# Mutating a minibinder against Clostridium LrpB

The target is the HTH-type transcriptional regulator LrpB from Clostridium.

Target sequence: MFDEIDLRILDMLKINSKISLKEIGEAVHLTPQGVSNRVIRLQDSGIITQYTICTNNYLLGKNITAYITIFMKTTMHDKLTKFIKTNSIITEAHRISGDGCYLLKVNCSNMDEINLLLDNIMEYGTYRLNLSTSTIKE

Starting binder: PPHMSERERLYLEMLAQRIQDLLQAMRQLIREGGGGNPELFRQVREDYLQLVRRYRRRLRQNRRRQ

Here is the predicted structure of the unmutated complex.
């Protein structure tokens, strides 16, 4: 479904998605049209899911990054996942191994937002809060 | 003791855990040369103090009900 050239194109786009088709083609020995055709196929197949941007959240005033592990004490999984999907400060969430565990990544401007979120989570179970004190890798 | 509901006990336990998690975060920020992220330290410290005050207030309220 995809080959080594496709993997190289994906790697280059992951580093800089505004890289020109010409630059990619020079690196992988294809014409710009050949690269374009491959990118379209990767999009159509769902290998490329979306284009987005990364932001400096500190400069946007969102300088708190936190991770919350939820240990479910109820069976209300569907209600929790609906809450997670609609909560805007939760930027990433996973059902993880363990006894009914979820892991949330949160990015926000102040601790009041985290405290409100934690108060809502108490309906479902207990939790641990870990604040990111520095970023090593994005 | 029959003076505190199970729900209130859980709330106090989770509040205490939240306080502990913030204290650990502050200790780590200090060890990592906390001057590098002073705004985060300030926000965490203020929240920690507010939660401690809330925890002590809830304990006093529960004692009055006895």
């Amino acid at each position: 479904m995809f080959d080594e050239i496709d993997l190289r194109i994906l790697d280059m786009l992951k580093i800089n998605s505004k890289i020109s088709l010409k630059e990619i083609g020079e690196a992988v020995h294809l014409t710009p049209q050949g690269v374009s055709n491959r990118v379209i196929r990767l999009q159509d197949s769902g290998i490329i899911t979306q284009y987005t941007i990364c932001t400096n959240n500190y400069l946007l005033g969102k300088n708190i990054t936190a991770y919350i592990t939820i240990f479910m004490k109820t069976t209300m999984h569907d209600k929790l996942t609906k809450f997670i999907k609609t909560n805007s400060i939760i930027t990433e969430a996973h059902r993880i191994s363990g006894d009914g565990c979820y892991l949330l990544k949160v990015n926000c401007s102040n601790m009041d937002e985290i405290n409100l979120l934690l108060d809502n989570i108490m309906e479902y179970g207990t939790y641990r809060l870990n604040l990111s004190t520095s970023t090593i890798k994005e | 003791p029959p003076h505190m509901s199970e729900r209130e006990r859980l709330y106090l336990e989770m509040l205490a855990q939240r306080i502990q998690d913030l204290l650990q975060a502050m200790r780590q920020l200090i060890r990592e040369g906390g001057g590098g992220n002073p705004e985060l330290f300030r926000q965490v410290r203020e929240d920690y103090l507010q939660l401690v005050r809330r925890y002590r207030r809830r304990l006093r309220q529960n004692r009055r009900r006895q």

Every structure and every effect on binding described here is a computational prediction rather than a measurement.

## Q17G+L29M+E32F+L40F

In the starting binder, our first template, Gln17 rests against target Arg128. Leu29 packs against target Thr133, Glu32 hydrogen-bonds to it, and Leu40 only grazes the target.

The mutant is predicted to weaken binding and is set aside. Phe40 reaches target Ile64 and Leu131, and Met29 keeps its contact, but Gly17 and Phe32 disengage, and binder Asp21 loses its salt bridge to target Arg128. These losses may outweigh the added packing.

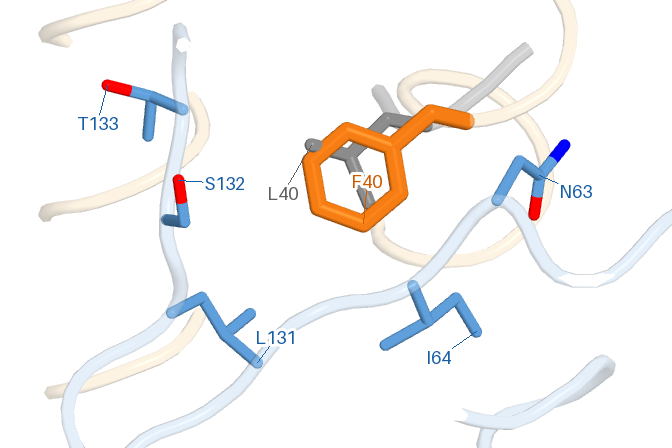
L40F with target Asn63, Ile64, Leu131, Ser132 and Thr133; the old side chain is gray, the new one orange and the target's residues blue. Each close-up shows one of several predicted models, with close polar atoms joined by dashes; the text follows the consensus of the predictions, so the two can differ.

## D47S

Binder Asp47, on helix 2, touches target Met111 and hydrogen-bonds to target Asn115, while lying close to the target's Asp112.

The modelled interaction gets stronger, and this mutant becomes the template. Ser47 keeps both contacts, so the likely benefit is relief of repulsion between two negative charges. Elsewhere, binder Leu22 now meets target Met111, binder Arg54 forms a salt bridge with target Asp119, and binder Gln43 shifts from target Asn63 to Ser109 and Asn110.

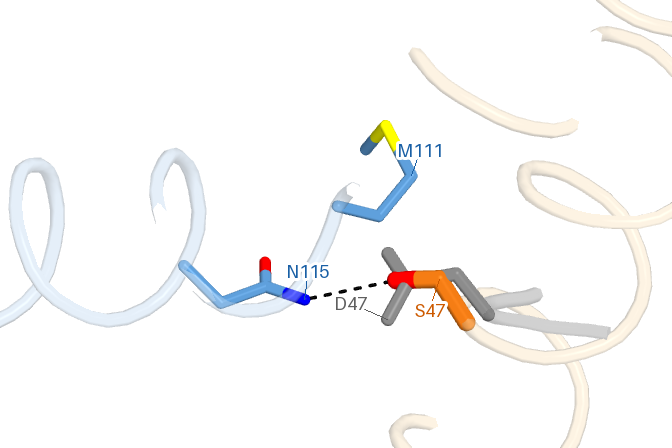
D47S with target Met111 and Asn115.

## Q43M

On helix 2, binder Gln43 hydrogen-bonds to the backbone of target Ser109 and leans on target Asn110.

The mutation is predicted to be neutral and is not kept. Met43 lies against target Ile64 instead, apparently an even trade of polar contacts for hydrophobic packing.

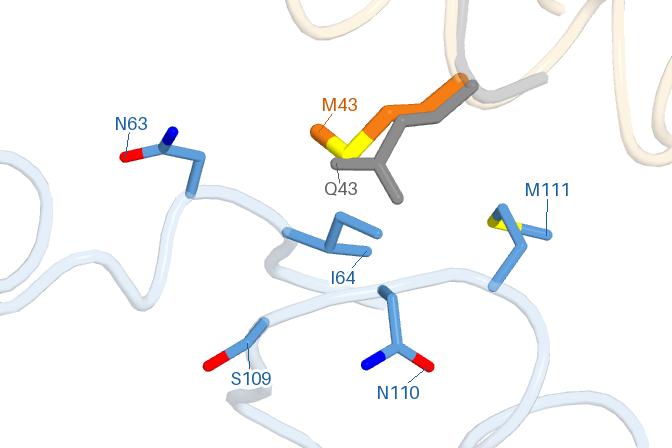
Q43M with target Ile64, Ser109 and Asn110.

## Q17S

Binder Gln17 extends from helix 1 to target Arg128.

Predicted binding is about the same, and the template stands. The shorter serine merely brushes target Tyr127, and the salt bridge from binder Asp21 to target Arg128 disappears. This suggests that neither contact with that arginine is essential.

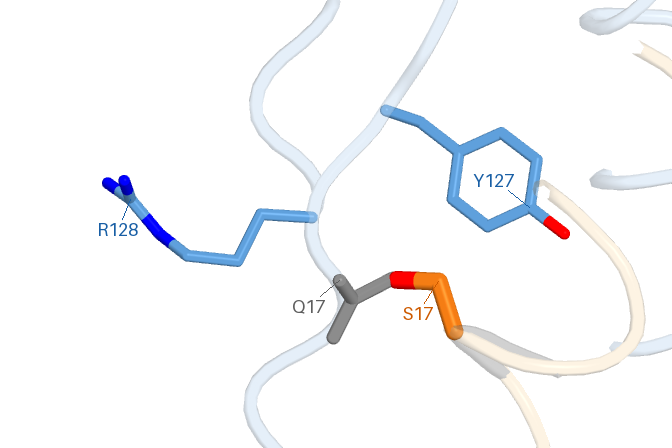
Q17S with target Tyr127 and Arg128.

## M14L+Q17N+R18Y+Q43Y

Binder Arg18 hydrogen-bonds to the target's Asn115 and Tyr127, packs against its Leu118 and Tyr127, and pairs with its Asp119. Binder Met14 covers target Met122, Thr126 and Tyr127, while Gln17 and Gln43 sit as just described.

This mutant is expected to be a much weaker binder and is discarded. Leu14 keeps the same partners, Asn17 disengages, and Tyr43 meets target Ile64. Tyr18 still bonds to target Asn115 but not Tyr127, and cannot replace the salt bridge. Binder Ser47 and Arg54 also lose their polar links. Disruption of this network is a plausible cause, though no mutation is isolated.

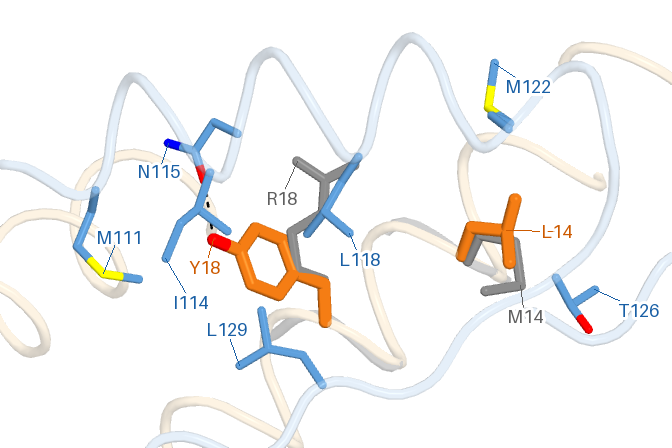
R18Y and M14L with target Asn115, Leu118, Met122, Thr126 and Leu129.

## L10S+M14W+R18Y+L51N

Binder Leu10 and Leu51 only skim target Thr126 and Asn115, respectively. Met14 and Arg18 both engage target Tyr127 and the adjacent helix.

The combination is predicted to be strongly deleterious, so the template is unchanged. Ser10 and Asn51 remain marginal, Trp14 spreads onto target Leu118 and Asp119, and Tyr18 bonds to the backbone of target Met111. The salt bridges from binder positions 18 and 21 vanish, as do Leu22's packing and Gln28's hydrogen bond. The bulky rings may unsettle the fit of helix 1, compounding the lost charge.

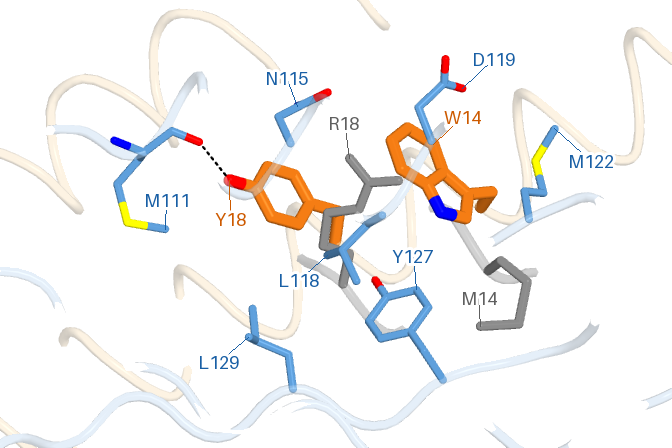
R18Y and M14W with target Met111, Leu118, Asp119 and Tyr127.

## E32Q

Binder Glu32, on helix 1, hydrogen-bonds to Thr133 in a target loop.

The modelled interaction is essentially unchanged, and Glu32 stays. Gln32 bonds to both target Thr133 and Ser134. Hydroxyl groups can partner an amide or a carboxylate, which may be why the charge seems dispensable.

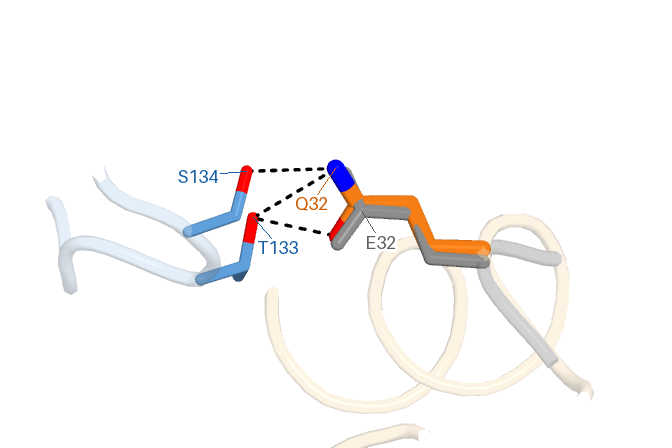
E32Q with target Thr133 and Ser134.

## L10F

Binder Leu10, early in helix 1, scarcely reaches Thr126 on a target strand.

The mutation is predicted to strengthen binding and joins the template. Phe10 now packs against that threonine. Its larger ring probably covers surface that leucine leaves open.

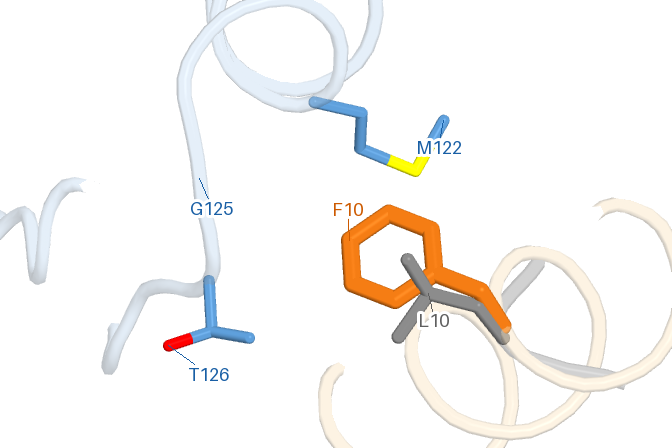
L10F with target Met122, Gly125 and Thr126.

## R18K+D21A+E32D+V44A

Binder Arg18 links the target's helix and strand, while Asp21 pairs with target Arg128 and bonds to the backbone of target Leu129. Binder Glu32 and Val44 contact target Thr133 and Leu131, respectively.

The modelled interaction gets far weaker, and the mutant is dropped. Lys18 retains the salt bridge to target Asp119 but none of arginine's hydrogen bonds, and binder Arg54 loses its own bridge. Ala21 keeps only packing, while Asp32 and Ala44 make no lasting contact. Smaller side chains seem to sacrifice too many interactions at once, even with position 18 still positive.

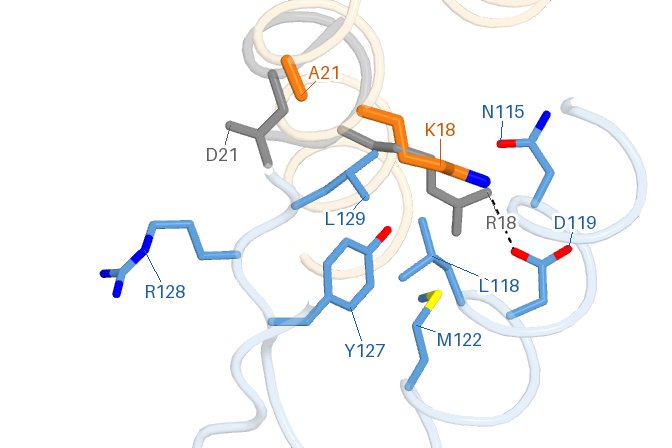
R18K and D21A with target Asn115, Asp119, Tyr127, Arg128 and Leu129.

## Q43M on the Phe10 template

Binder Gln43 still contacts target Ser109 and Asn110.

The change is again predicted to be neutral and is not adopted. Met43 moves to target Ile64 as before, so the distant Phe10 does not appear to alter this trade.

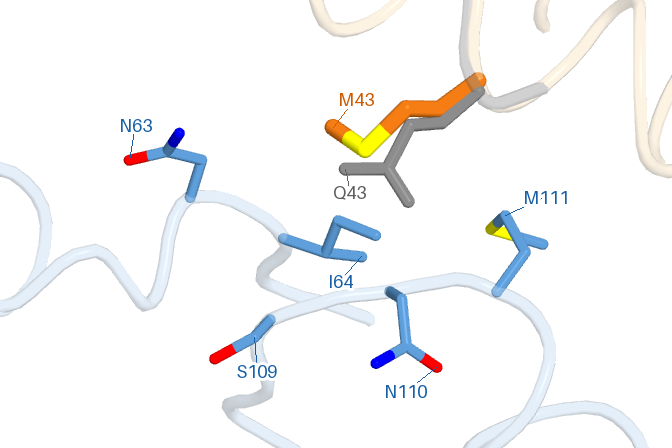
Q43M beside target Asn63, Ile64, Ser109, Asn110 and Met111.

## E32Q on the Phe10 template

Binder Glu32 has the same hydrogen bond to target Thr133 here.

The mutant is expected to bind about as well as the template, which stays. Gln32 again adds a bond to target Ser134. An extra hydrogen bond may yield little when it replaces one with water.

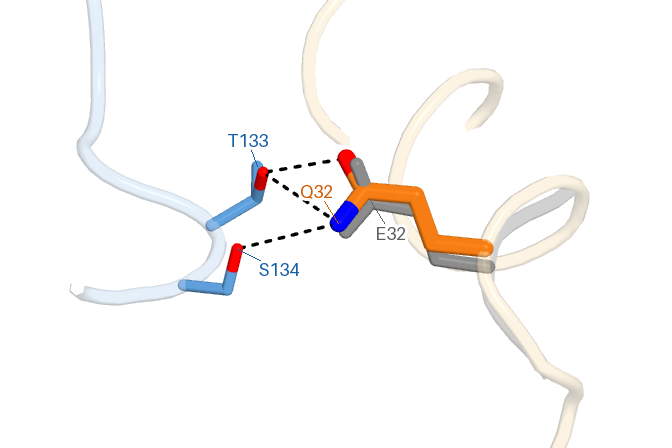
E32Q beside target Thr133 and Ser134.

## L22F+L29E+E32D+Q43T

Binder Leu22 touches target Met111, Leu29 and Glu32 share target Thr133, and Gln43 meets target Ser109 and Asn110.

These mutations are predicted to weaken binding greatly, and none is kept. The mutant cannot be placed reliably on the target, so contacts cannot explain the result. Crowding by Phe22 or the new charge at position 29 are only guesses.

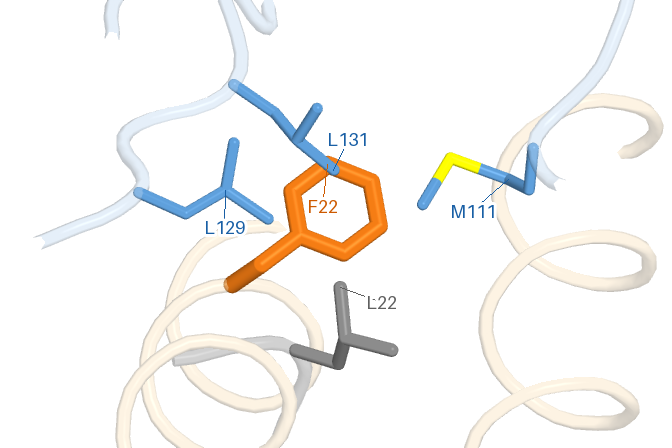
L22F, superimposed on the template's pose, with target Met111, Leu129 and Leu131.

## Y11L

Binder Tyr11, on helix 1, lies against target Met122.

The predicted effect is neutral, and tyrosine remains. Leu11 touches the same methionine, suggesting that this contact needs hydrophobic surface more than an aromatic ring or hydroxyl.

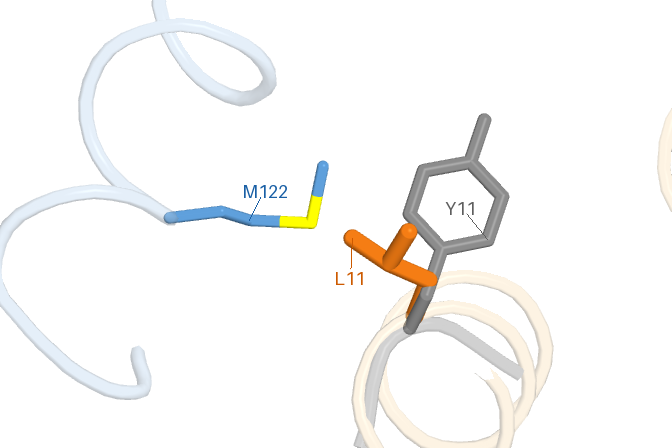
Y11L with target Met122.

## Q43A

This mutation removes the binder side chain that bonds to target Ser109 and touches target Asn110.

Predicted binding holds steady, and the template is retained. Ala43 makes only glancing contact with target Met111, so glutamine's interactions probably contribute little overall.

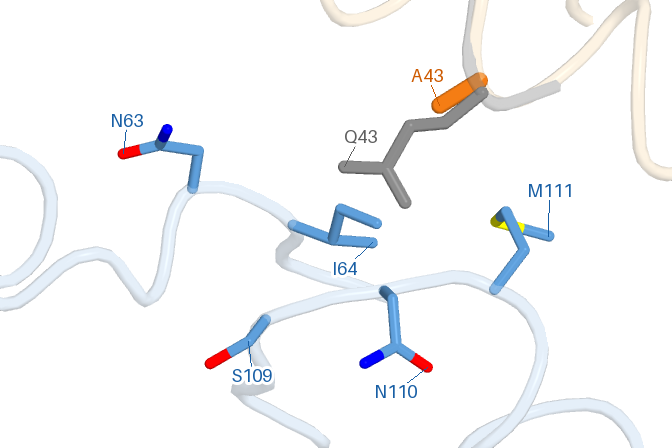
Q43A with target Ser109, Asn110 and Met111.

## D21Q+Q28E+E32Q+Q43M

Binder Asp21 engages target Arg128 and Leu129, Gln28 and Glu32 both hydrogen-bond to target Thr133, and Gln43 bonds to target Ser109.

The set is predicted to be neutral and is not carried forward. Gln21 loses the salt bridge but preserves the backbone bond to target Leu129, and binder Gln17 shifts to the backbone of target Tyr127. At target Thr133, Glu28 only packs while Gln32 still bonds, and Met43 finds target Ile64. The backbone bond may matter more than charge at position 21, although compensation is possible.

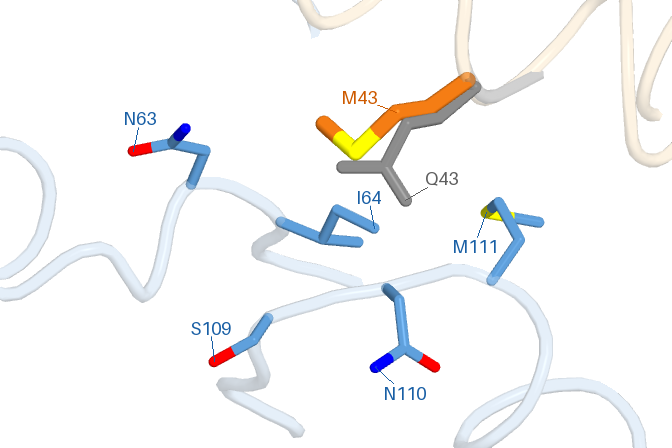
Q43M among target Ile64, Ser109 and Asn110.

## L22M+Q28E+Q43M+L51Q

On helix 1, binder Leu22 touches target Met111 and Gln28 bonds to target Thr133. On helix 2, Gln43 contacts target Ser109 and Asn110, and Leu51 hardly reaches target Asn115.

This mutant is expected to be a stronger binder and becomes the template. Met22 spans target Met111 and Leu129, Gln51 settles against target Asn115, and Met43 meets target Ile64. Glu28 nearly loses contact, and binder Arg18 gives up its bond to target Asn115. Q43M alone and an earlier set containing Q28E are predicted to be neutral, so the new packing at positions 22 and 51 is a plausible explanation, but neither mutation is tested separately.

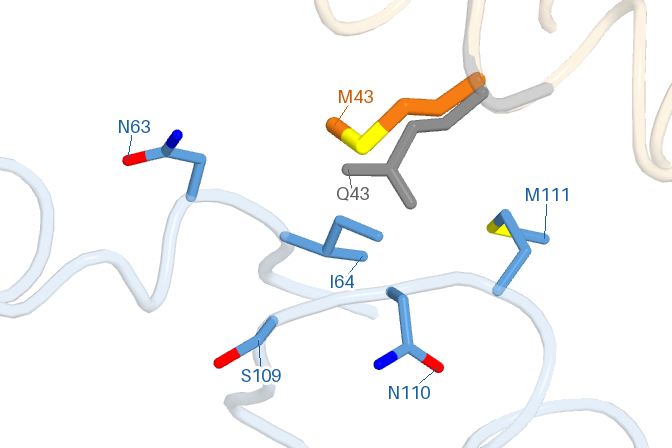
Q43M with target Asn63, Ile64, Ser109, Asn110 and Met111.

## The resulting design

The best design carries L10F+L22M+Q28E+Q43M+D47S+L51Q and is predicted to bind far more strongly than the starting one.

Final binder: PPHMSERERFYLEMLAQRIQDMLQAMRELIREGGGGNPELFRMVRESYLQQVRRYRRRLRQNRRRQ

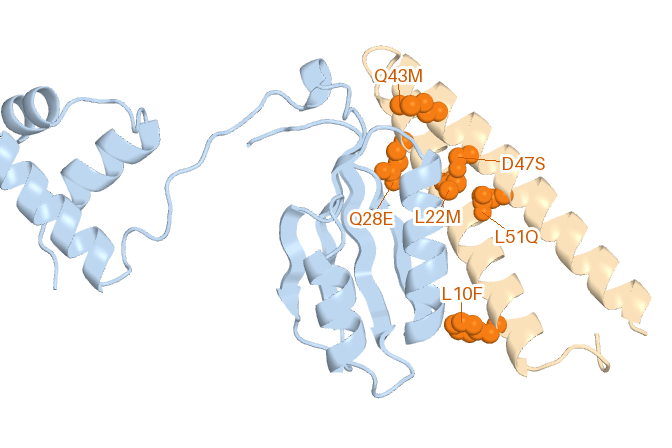
The final complex, with the target pale blue, the binder pale orange and side chains that differ from the start as orange spheres.

## What this target wants from a binder

The predictions favor a helix laid along the target strand from Thr126 to Leu131. At its center, binder Arg18 combines a salt bridge to target Asp119 with a hydrogen bond to target Tyr127. Every mutant replacing it fares much worse, though always with other mutations present. Binder position 21 appears to need a polar side chain that reaches the backbone of target Leu129.

Around this center, the predictions favor hydrophobic packing: a large ring at binder position 10, and tyrosine or leucine at 11. The best design also uses Met14, Met22 and Val44, whose separate contributions are untested. On helix 2, small, uncharged serine is preferred at 47, with Gln51 and Arg54 facing target Asn115 and Asp119. Binder positions 17, 32 and 43 tolerate the single substitutions tried.

The predictions argue against a negative charge near target Asp112, and against combinations that strip away the central polar contacts or put bulky aromatics at binder positions 14, 18 or 22.